Mutating a nanobody against a bacterial nucleotidyltransferase domain-containing protein

The starting design was a nanobody (VHH) modelled against a bacterial nucleotidyltransferase domain-containing protein. All structures and binding effects here were computed, not measured, and may be mistaken.

Target: MREIASQCATHLAQHYDVEAVYLFGSLAGGRPIHERSDIDLAIAGLPAKRYFSALKELWSFLPPDAELDLVPLEDARPPLREIILREGNLLYERQWLSPAQD

Starting design: QVQLVESGGGLVQAGGSLRLSCAASGFTSSNYHVWWYRQAPGKEREWVAAILRSGSIIWYADSVKGRFTISRDNAKNTVYLQMNSLKPEDTAVYYCNVLAGRRALNGGEYWGQGTQVTVSA

Predicted complex (target, then binder):
């Protein structure tokens, strides 16, 4: 499942120009956030209007009986956002051409 | 089998209100996301509003924010779009679109047939 989570993050980075992707929940060593999710991803920088297409494309990477949840970080309630940022594994972060980050 | 039935469309004067319903049947749980789209003649389909399966994340397109309210009644497997302060530019066929969890026997993507909303000046 973690390999599939990495594939999902790569897909989002390549096709949706997102800012960051986190793995959280039970696969990241935390507790399940949503009923019956096998993979819990949080995403920053995905416009709401593109969420549906992104989610459908990620589901195509999954085995037939696996579930993936995709949480838009900007819209997550503050307690959940704090848990994701504190306990989540960063899978992708957009690199900016910033002197401080190089 | 899964069926999505939109209802509540019709003719209304500008400034009026309508409530659209998307009734879903054939699901064994409320584990599905719901989105509303609309399409006016000669235009591309436009996303309008979404409510995710948790019910805690709700989105609106900027063109409808503050005027439309999406909600869900999981006991009835029905999602509502309350449309207030309607404008002629809201005239379109409105579709509900459901993405149901992949573990469910009837998981996957479903579309309703659409319901016409016409707003006269």
């Amino acid at each position: 499942m973690r390999e599939i989570a990495s594939q999902c993050a790569t897909h989002l980075a390549q096709h949706y120009d997102v800012e960051a992707v986190y793995l959280f929940g039970s696969l990241a060593g935390g507790r399940p956030i949503h009923e019956r999710s096998d993979i819990d991803l949080a995403i920053a920088g995905l416009p709401a209007k593109r969420y549906f297409s992104a989610l459908k494309e990620l589901w195509s990477f999954l085995p037939p009986d696996a579930e993936l949840d995709l949480v838009p970080l900007e819209d997550a309630r503050p307690p959940l956002r704090e848990i994701i940022l504190r306990e989540g594994n960063l899978l992708y972060e957009r690199q900016w051409l910033s002197p401080a980050q190089d | 089998q899964v069926q999505l039935v939109e209802s509540g469309g019709g003719l209304v004067q500008a400034g009026g209100s309508l409530r659209l319903s998307c009734a879903a049947s054939g699901f064994t749980s409320s584990n599905y996301h719901v989105w509303w789209y609309r399409q006016a003649p000669g235009k591309e389909r436009e996303w309008v509003a979404a409510i995710l399966r948790s019910g805690s994340i709700i989105w609106y397109a900027d063109s409808v924010k503050g005027r439309f309210t999406i909600s869900r009644d999981n006991a009835k497997n029905t999602v509502y779009l309350q449309m207030n302060s309607l404008k002629p530019e809201d005239t379109a066929v409105y579709y509900c679109n459901v993405l149901a969890g992949r573990r469910a026997l009837n998981g996957g993507e479903y579309w309703g047939q659409g319901t016409q909303v016409t707003v006269s000046a």

Residues are numbered sequentially along each chain, not by an antibody scheme. The binder's W35, W47, L52, W59, N97 and L99 covered a helical target face running from A48 to W59, with Y51 and F52 prominent. CDR2 also reached target P72 and D75. Binder R53 paired with target E67 and D69, R103 with target D38, and E109 with target K56, while R102 and R103 hydrogen-bonded to the target's backbone. Each mutant was made from, and compared with, the best design so far, called the parent.

1. V34->A/R53->K/S56->F improved the modelled interface and became the parent. In CDR2, S56 had only grazed target R77, whereas F56 packed against it, plausibly because a flat ring suits arginine's planar head. K53 kept the salt bridge to target D69 but gave up the one to E67. Position 34 in CDR1 made no steady contact either way. The new packing was an attractive explanation, but no mutation was tested alone.

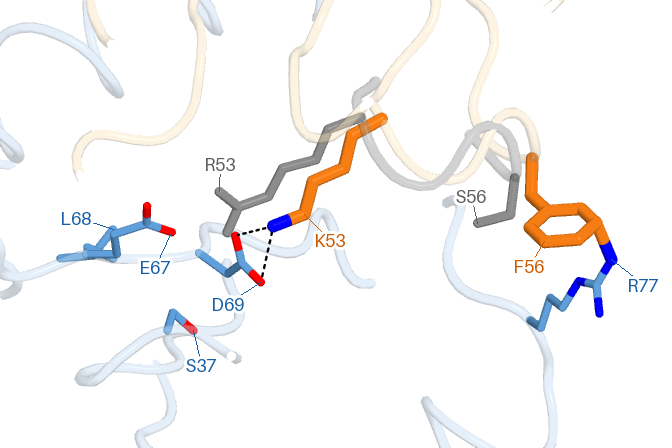
R53->K and S56->F near target E67, D69 and R77, with old side chains gray, new ones orange and target residues blue. In every panel, a dashed line is a polar contact in that particular model; a bond that most other predictions lack is treated as absent in the text.

2. With R102->I/R103->F, the modelled interface deteriorated sharply, and the binder could not be placed reliably. These CDR3 arginines had hydrogen-bonded to backbone at target R36, W59, P63, D65 and A66, and R103 had paired with target D38. Hydrophobic side chains can do neither, which probably left the loop unanchored.

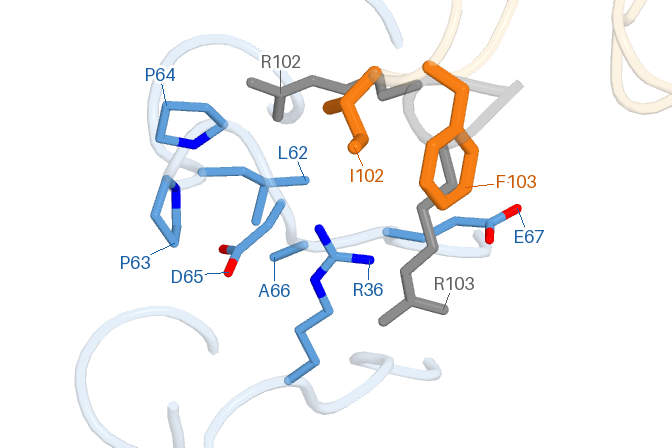
R102->I and R103->F beside target R36 and the stretch from L62 to E67.

3. N31->D/A34->M/F56->D made the modelled interface deteriorate. D31 in CDR1, replacing an asparagine that brushed target E67, formed a salt bridge with target R36. D56 added one to target R77 while still packing there, and M34 made no steady contact. The contacts did not explain the loss; exposed charge pairs may have repaid little for the water they displaced.

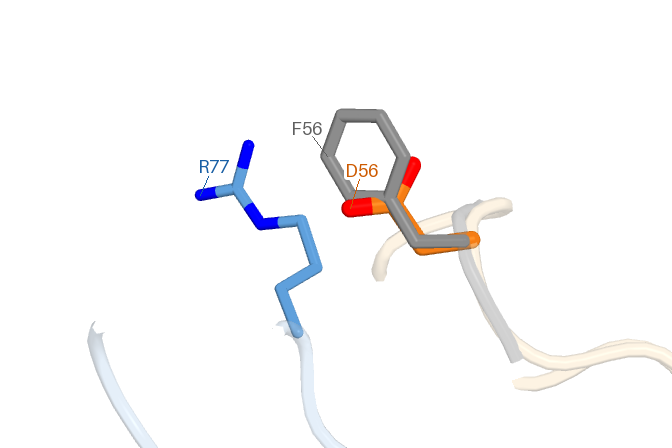
F56->D next to target R77.

4. A large deterioration of the modelled interface followed L52->V/G101->K, leaving the binding mode uncertain. L52 in CDR2 had rested on target Y51 and P72, and G101 in CDR3 had lain lightly against target W59 and E67. Valine may have been too short, or lysine hard to accommodate.

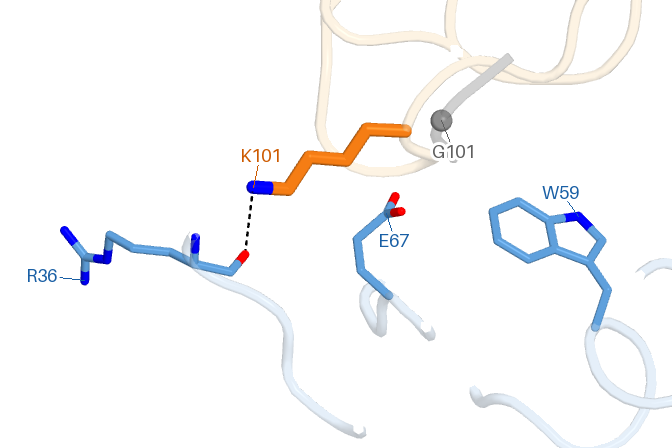
G101->K with target R36, W59 and E67.

5. W59->N/R103->H/E109->F caused the modelled interface to deteriorate badly, with no dependable placement. Binder W59 had spanned target A48, Y51, P72 and D75, hydrogen-bonding to the last. R103 and E109 had supplied salt bridges to target D38 and K56. A broad ring and complementary charges went together, so the damage could not be apportioned.

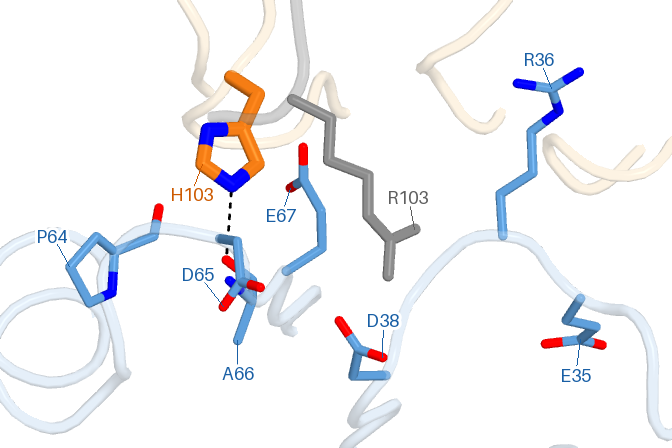
R103->H among target R36, D38, D65 and E67.

6. The modelled interface deteriorated greatly with H33->N/W59->P. Position 33 in CDR1 was marginal before and after, but proline kept only the tryptophan's packing on target D75, without the hydrogen bond. Binder L52 and I57 left target P72, and F56 moved there from R77. Losing the large ring probably unsettled CDR2, and new polar contacts to target E67 did not compensate.

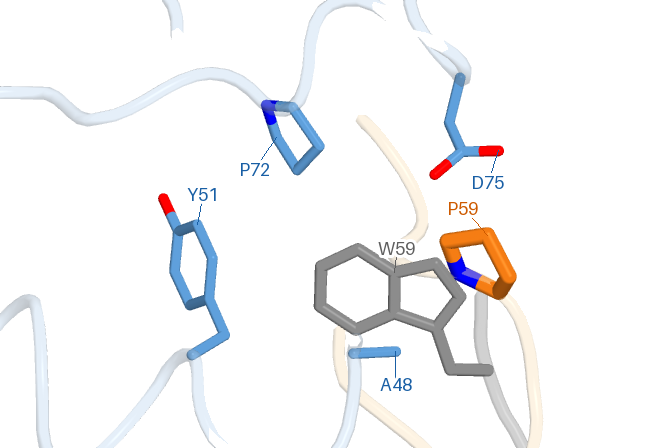
W59->P facing target A48, Y51, P72 and D75.

7. For K53->R/I57->V, the modelled interface deteriorated steeply. Arginine retained lysine's salt bridge to target D69, while valine, one carbon smaller than isoleucine, still met target P72 but no longer D75. This suggested a close fit at CDR2 position 57, although so small a contact change hardly accounted for so large an effect.

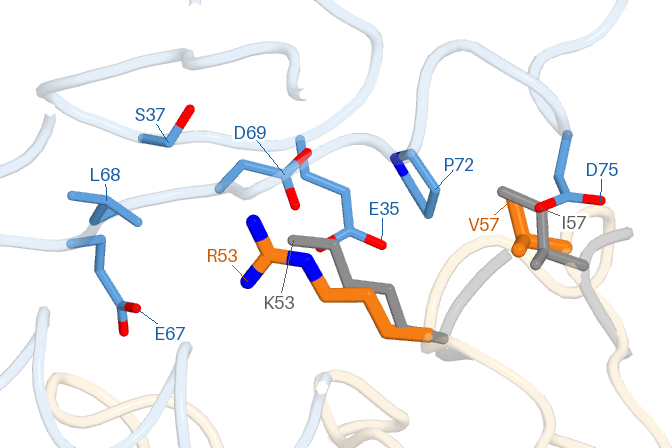
K53->R and I57->V with target E67, D69, P72 and D75.

8. G101->N/A104->Y gave an improved modelled interface and was carried forward. N101 packed on target E67, which glycine had only skimmed. Y104 made no steady contact, where alanine had brushed E67. R102 lost its packing on target L62, and R103 its hydrogen bonds to the backbone of target R36 and D65. Filling the space beside E67, or stiffening CDR3, may have outweighed those losses.

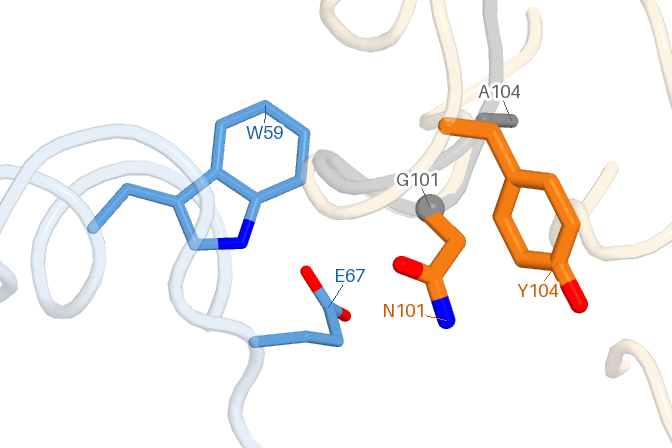
G101->N and A104->Y near target W59 and E67.

9. Under F56->S/N101->G, the modelled interface deteriorated. These reversions reduced the packing on target R77 and E67 to glancing contacts, although framework W47 gained target A48. The result supported keeping F56 and N101 without separating their contributions.

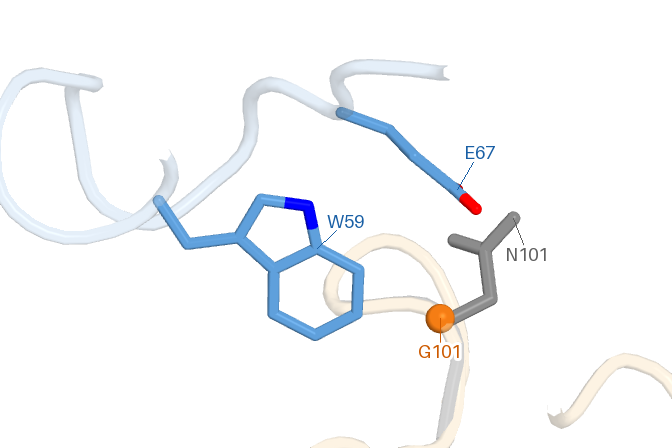
N101->G alongside target W59 and E67.

10. The modelled interface improved with N31->D/W35->V, which became the parent. D31 brushed target H34 and R36, where asparagine had made no steady contact. V35 in CDR1 kept the tryptophan's contact with target F52 but lost Y51. Binder H33 and A50 now packed on F52 as N97 left it, and W47 gained target A48, while L99 lost target L55 and R102 its hydrogen bond to target W59. The smaller side chain may have let F52 settle deeper, though D31 could also have contributed.

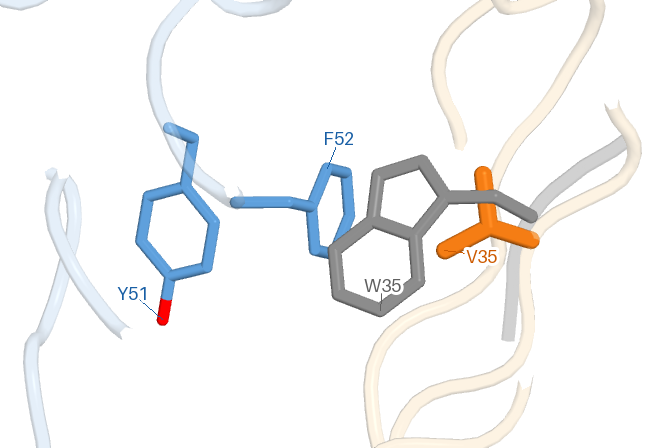
W35->V against target Y51 and F52.

11. L52->I/N101->G led to a large deterioration of the modelled interface. Isoleucine held target Y51 and F52 but missed P72, perhaps because it branches closer to the backbone than leucine. Glycine gave up packing on target E67 and the hydrogen bond that N101 made, in this parent, to the backbone of target R36. R102 and R103 also shed contacts with the target's loops.

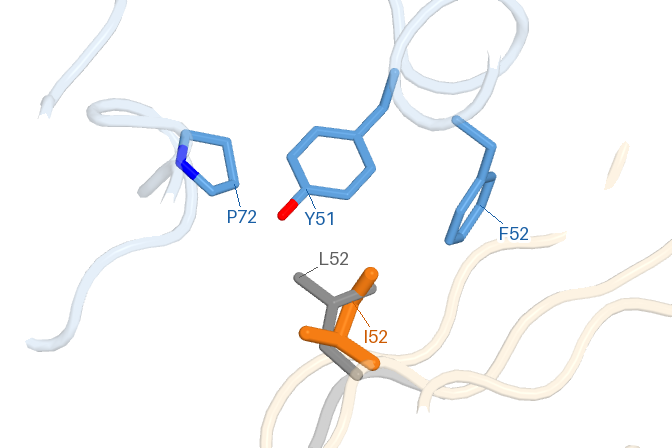
L52->I with target Y51, F52 and P72.

12. Applied to this newer parent, F56->S/N101->G again made the modelled interface deteriorate. Packing on target R77 and E67 faded, N101's hydrogen bond vanished, and R103 stopped packing on target R36 and D38. The loss was milder than in mutant 11, which shared N101->G, suggesting that L52->I cost more than F56->S.

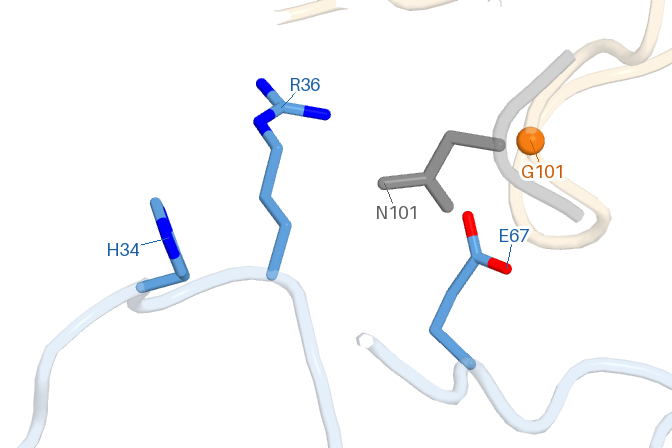
N101->G near target H34, R36 and E67.

13. With V35->M/F56->Y/W59->I, the modelled interface deteriorated severely. M35 still packed on target F52, but Y56 scarcely reached target R77. I59 retained only target A48, losing Y51, F52, P72 and D75 along with the hydrogen bond. As with proline, a smaller side chain apparently could not span the tryptophan's patch.

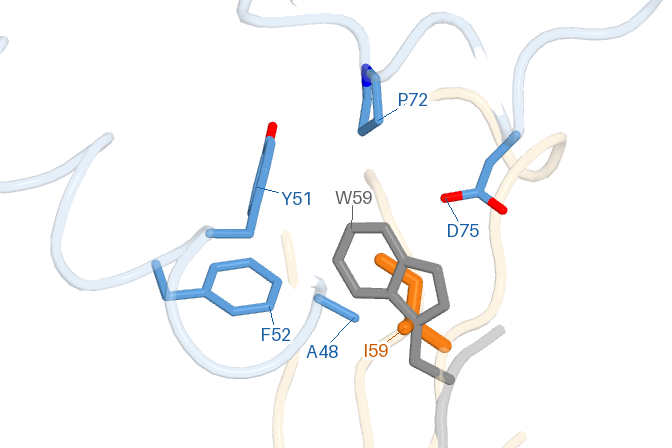
W59->I opposite target A48, Y51, F52, P72 and D75.

14. L52->P/I57->T/N101->G produced a major deterioration in the modelled interface. Proline lost all of leucine's steady contacts, threonine kept target D75 but not P72, and glycine again forfeited N101's packing and hydrogen bond. F56 swung from target R77 to Y51 and P72, possibly into the vacated space, evidently without making up for the missing aliphatic side chains.

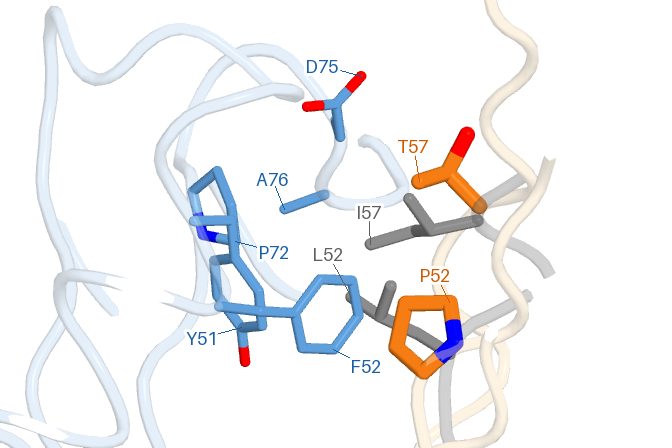
L52->P and I57->T around target Y51, F52, P72 and D75.

15. The modelled interface deteriorated with F56->H/G108->V. Histidine packed on target R77 and added a hydrogen bond, while CDR3 position 108 only grazed target W59 either way. Nearby hydrogen bonds were reshuffled, N101 losing its bond to target R36 and R102 trading target A66 for W59. Valine may have distorted the loop; in any case, an extra polar contact to R77 was again not enough.

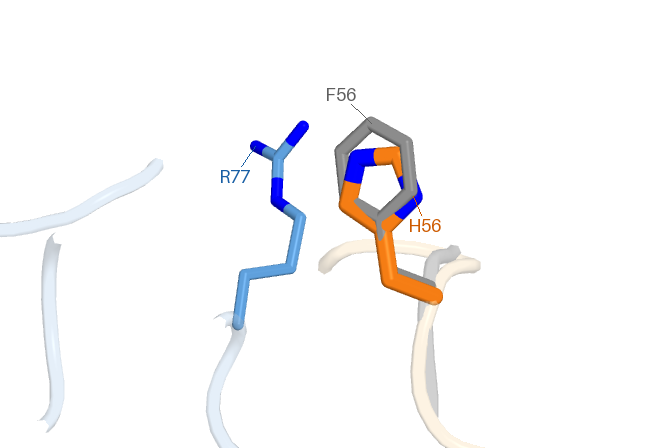
F56->H beside target R77.

16. N101->V/R103->S made the modelled interface deteriorate heavily. V101 still packed on target E67, but a backbone hydrogen bond with target L68 replaced the bond to R36. S103 lost the salt bridge to target D38 and lay instead by L62, P63 and A66, while R102 left target W59 and L62. CDR3 seemed to have slipped out of register, and binder D31 ended up near the like-charged target E67.

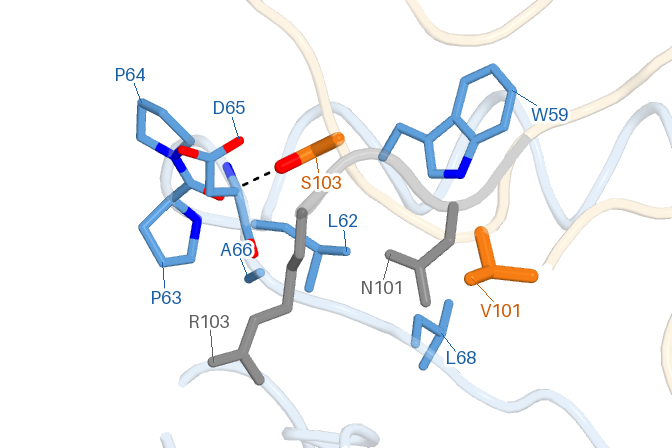
N101->V and R103->S near target W59, L62, P63, A66 and L68, with the old binder laid onto the new pose.

The best design was mutant 10, carrying N31->D/V34->A/W35->V/R53->K/S56->F/G101->N/A104->Y. Its modelled interface was confidently placed and greatly improved over the start.

Final design: QVQLVESGGGLVQAGGSLRLSCAASGFTSSDYHAVWYRQAPGKEREWVAAILKSGFIIWYADSVKGRFTISRDNAKNTVYLQMNSLKPEDTAVYYCNVLANRRYLNGGEYWGQGTQVTVSA

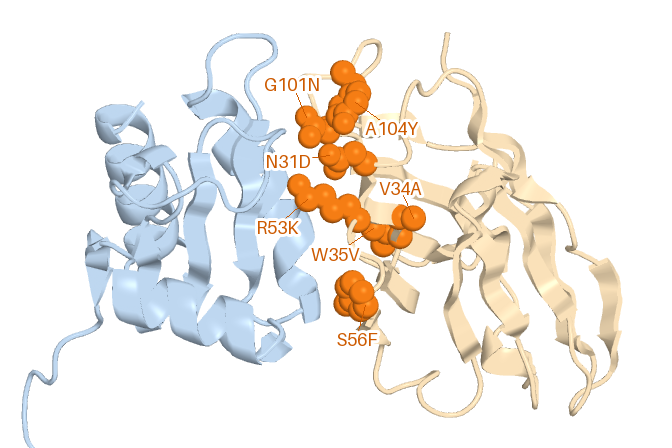
The whole final complex, with the target pale blue, the binder pale orange and side chains that differ from the start as orange spheres.

The predictions favored a close hydrophobic fit around target Y51, F52 and P72, supplied by binder L52, I57 and W59, with the tryptophan also hydrogen-bonding to target D75. They favored the compact V35 beside H33 and A50 at target F52, and phenylalanine at binder position 56 against target R77. W47 and L99, never mutated, covered more of the helix.

The target's polar loops and strand appeared to want hydrogen-bond donors and complementary charge: binder N101 by target R36 and E67, R102 along the target backbone, and R103 at target D38. Binder Y104 also engaged target R36 in the final model, and E109 paired with target K56. Because mutations always came in combination, these preferences remain inferences. The predictions argued against shrinking or reshaping binder positions 52, 57 and 59, replacing the CDR3 arginines, returning position 101 to glycine, or counting on added polar contacts to make up for lost fit.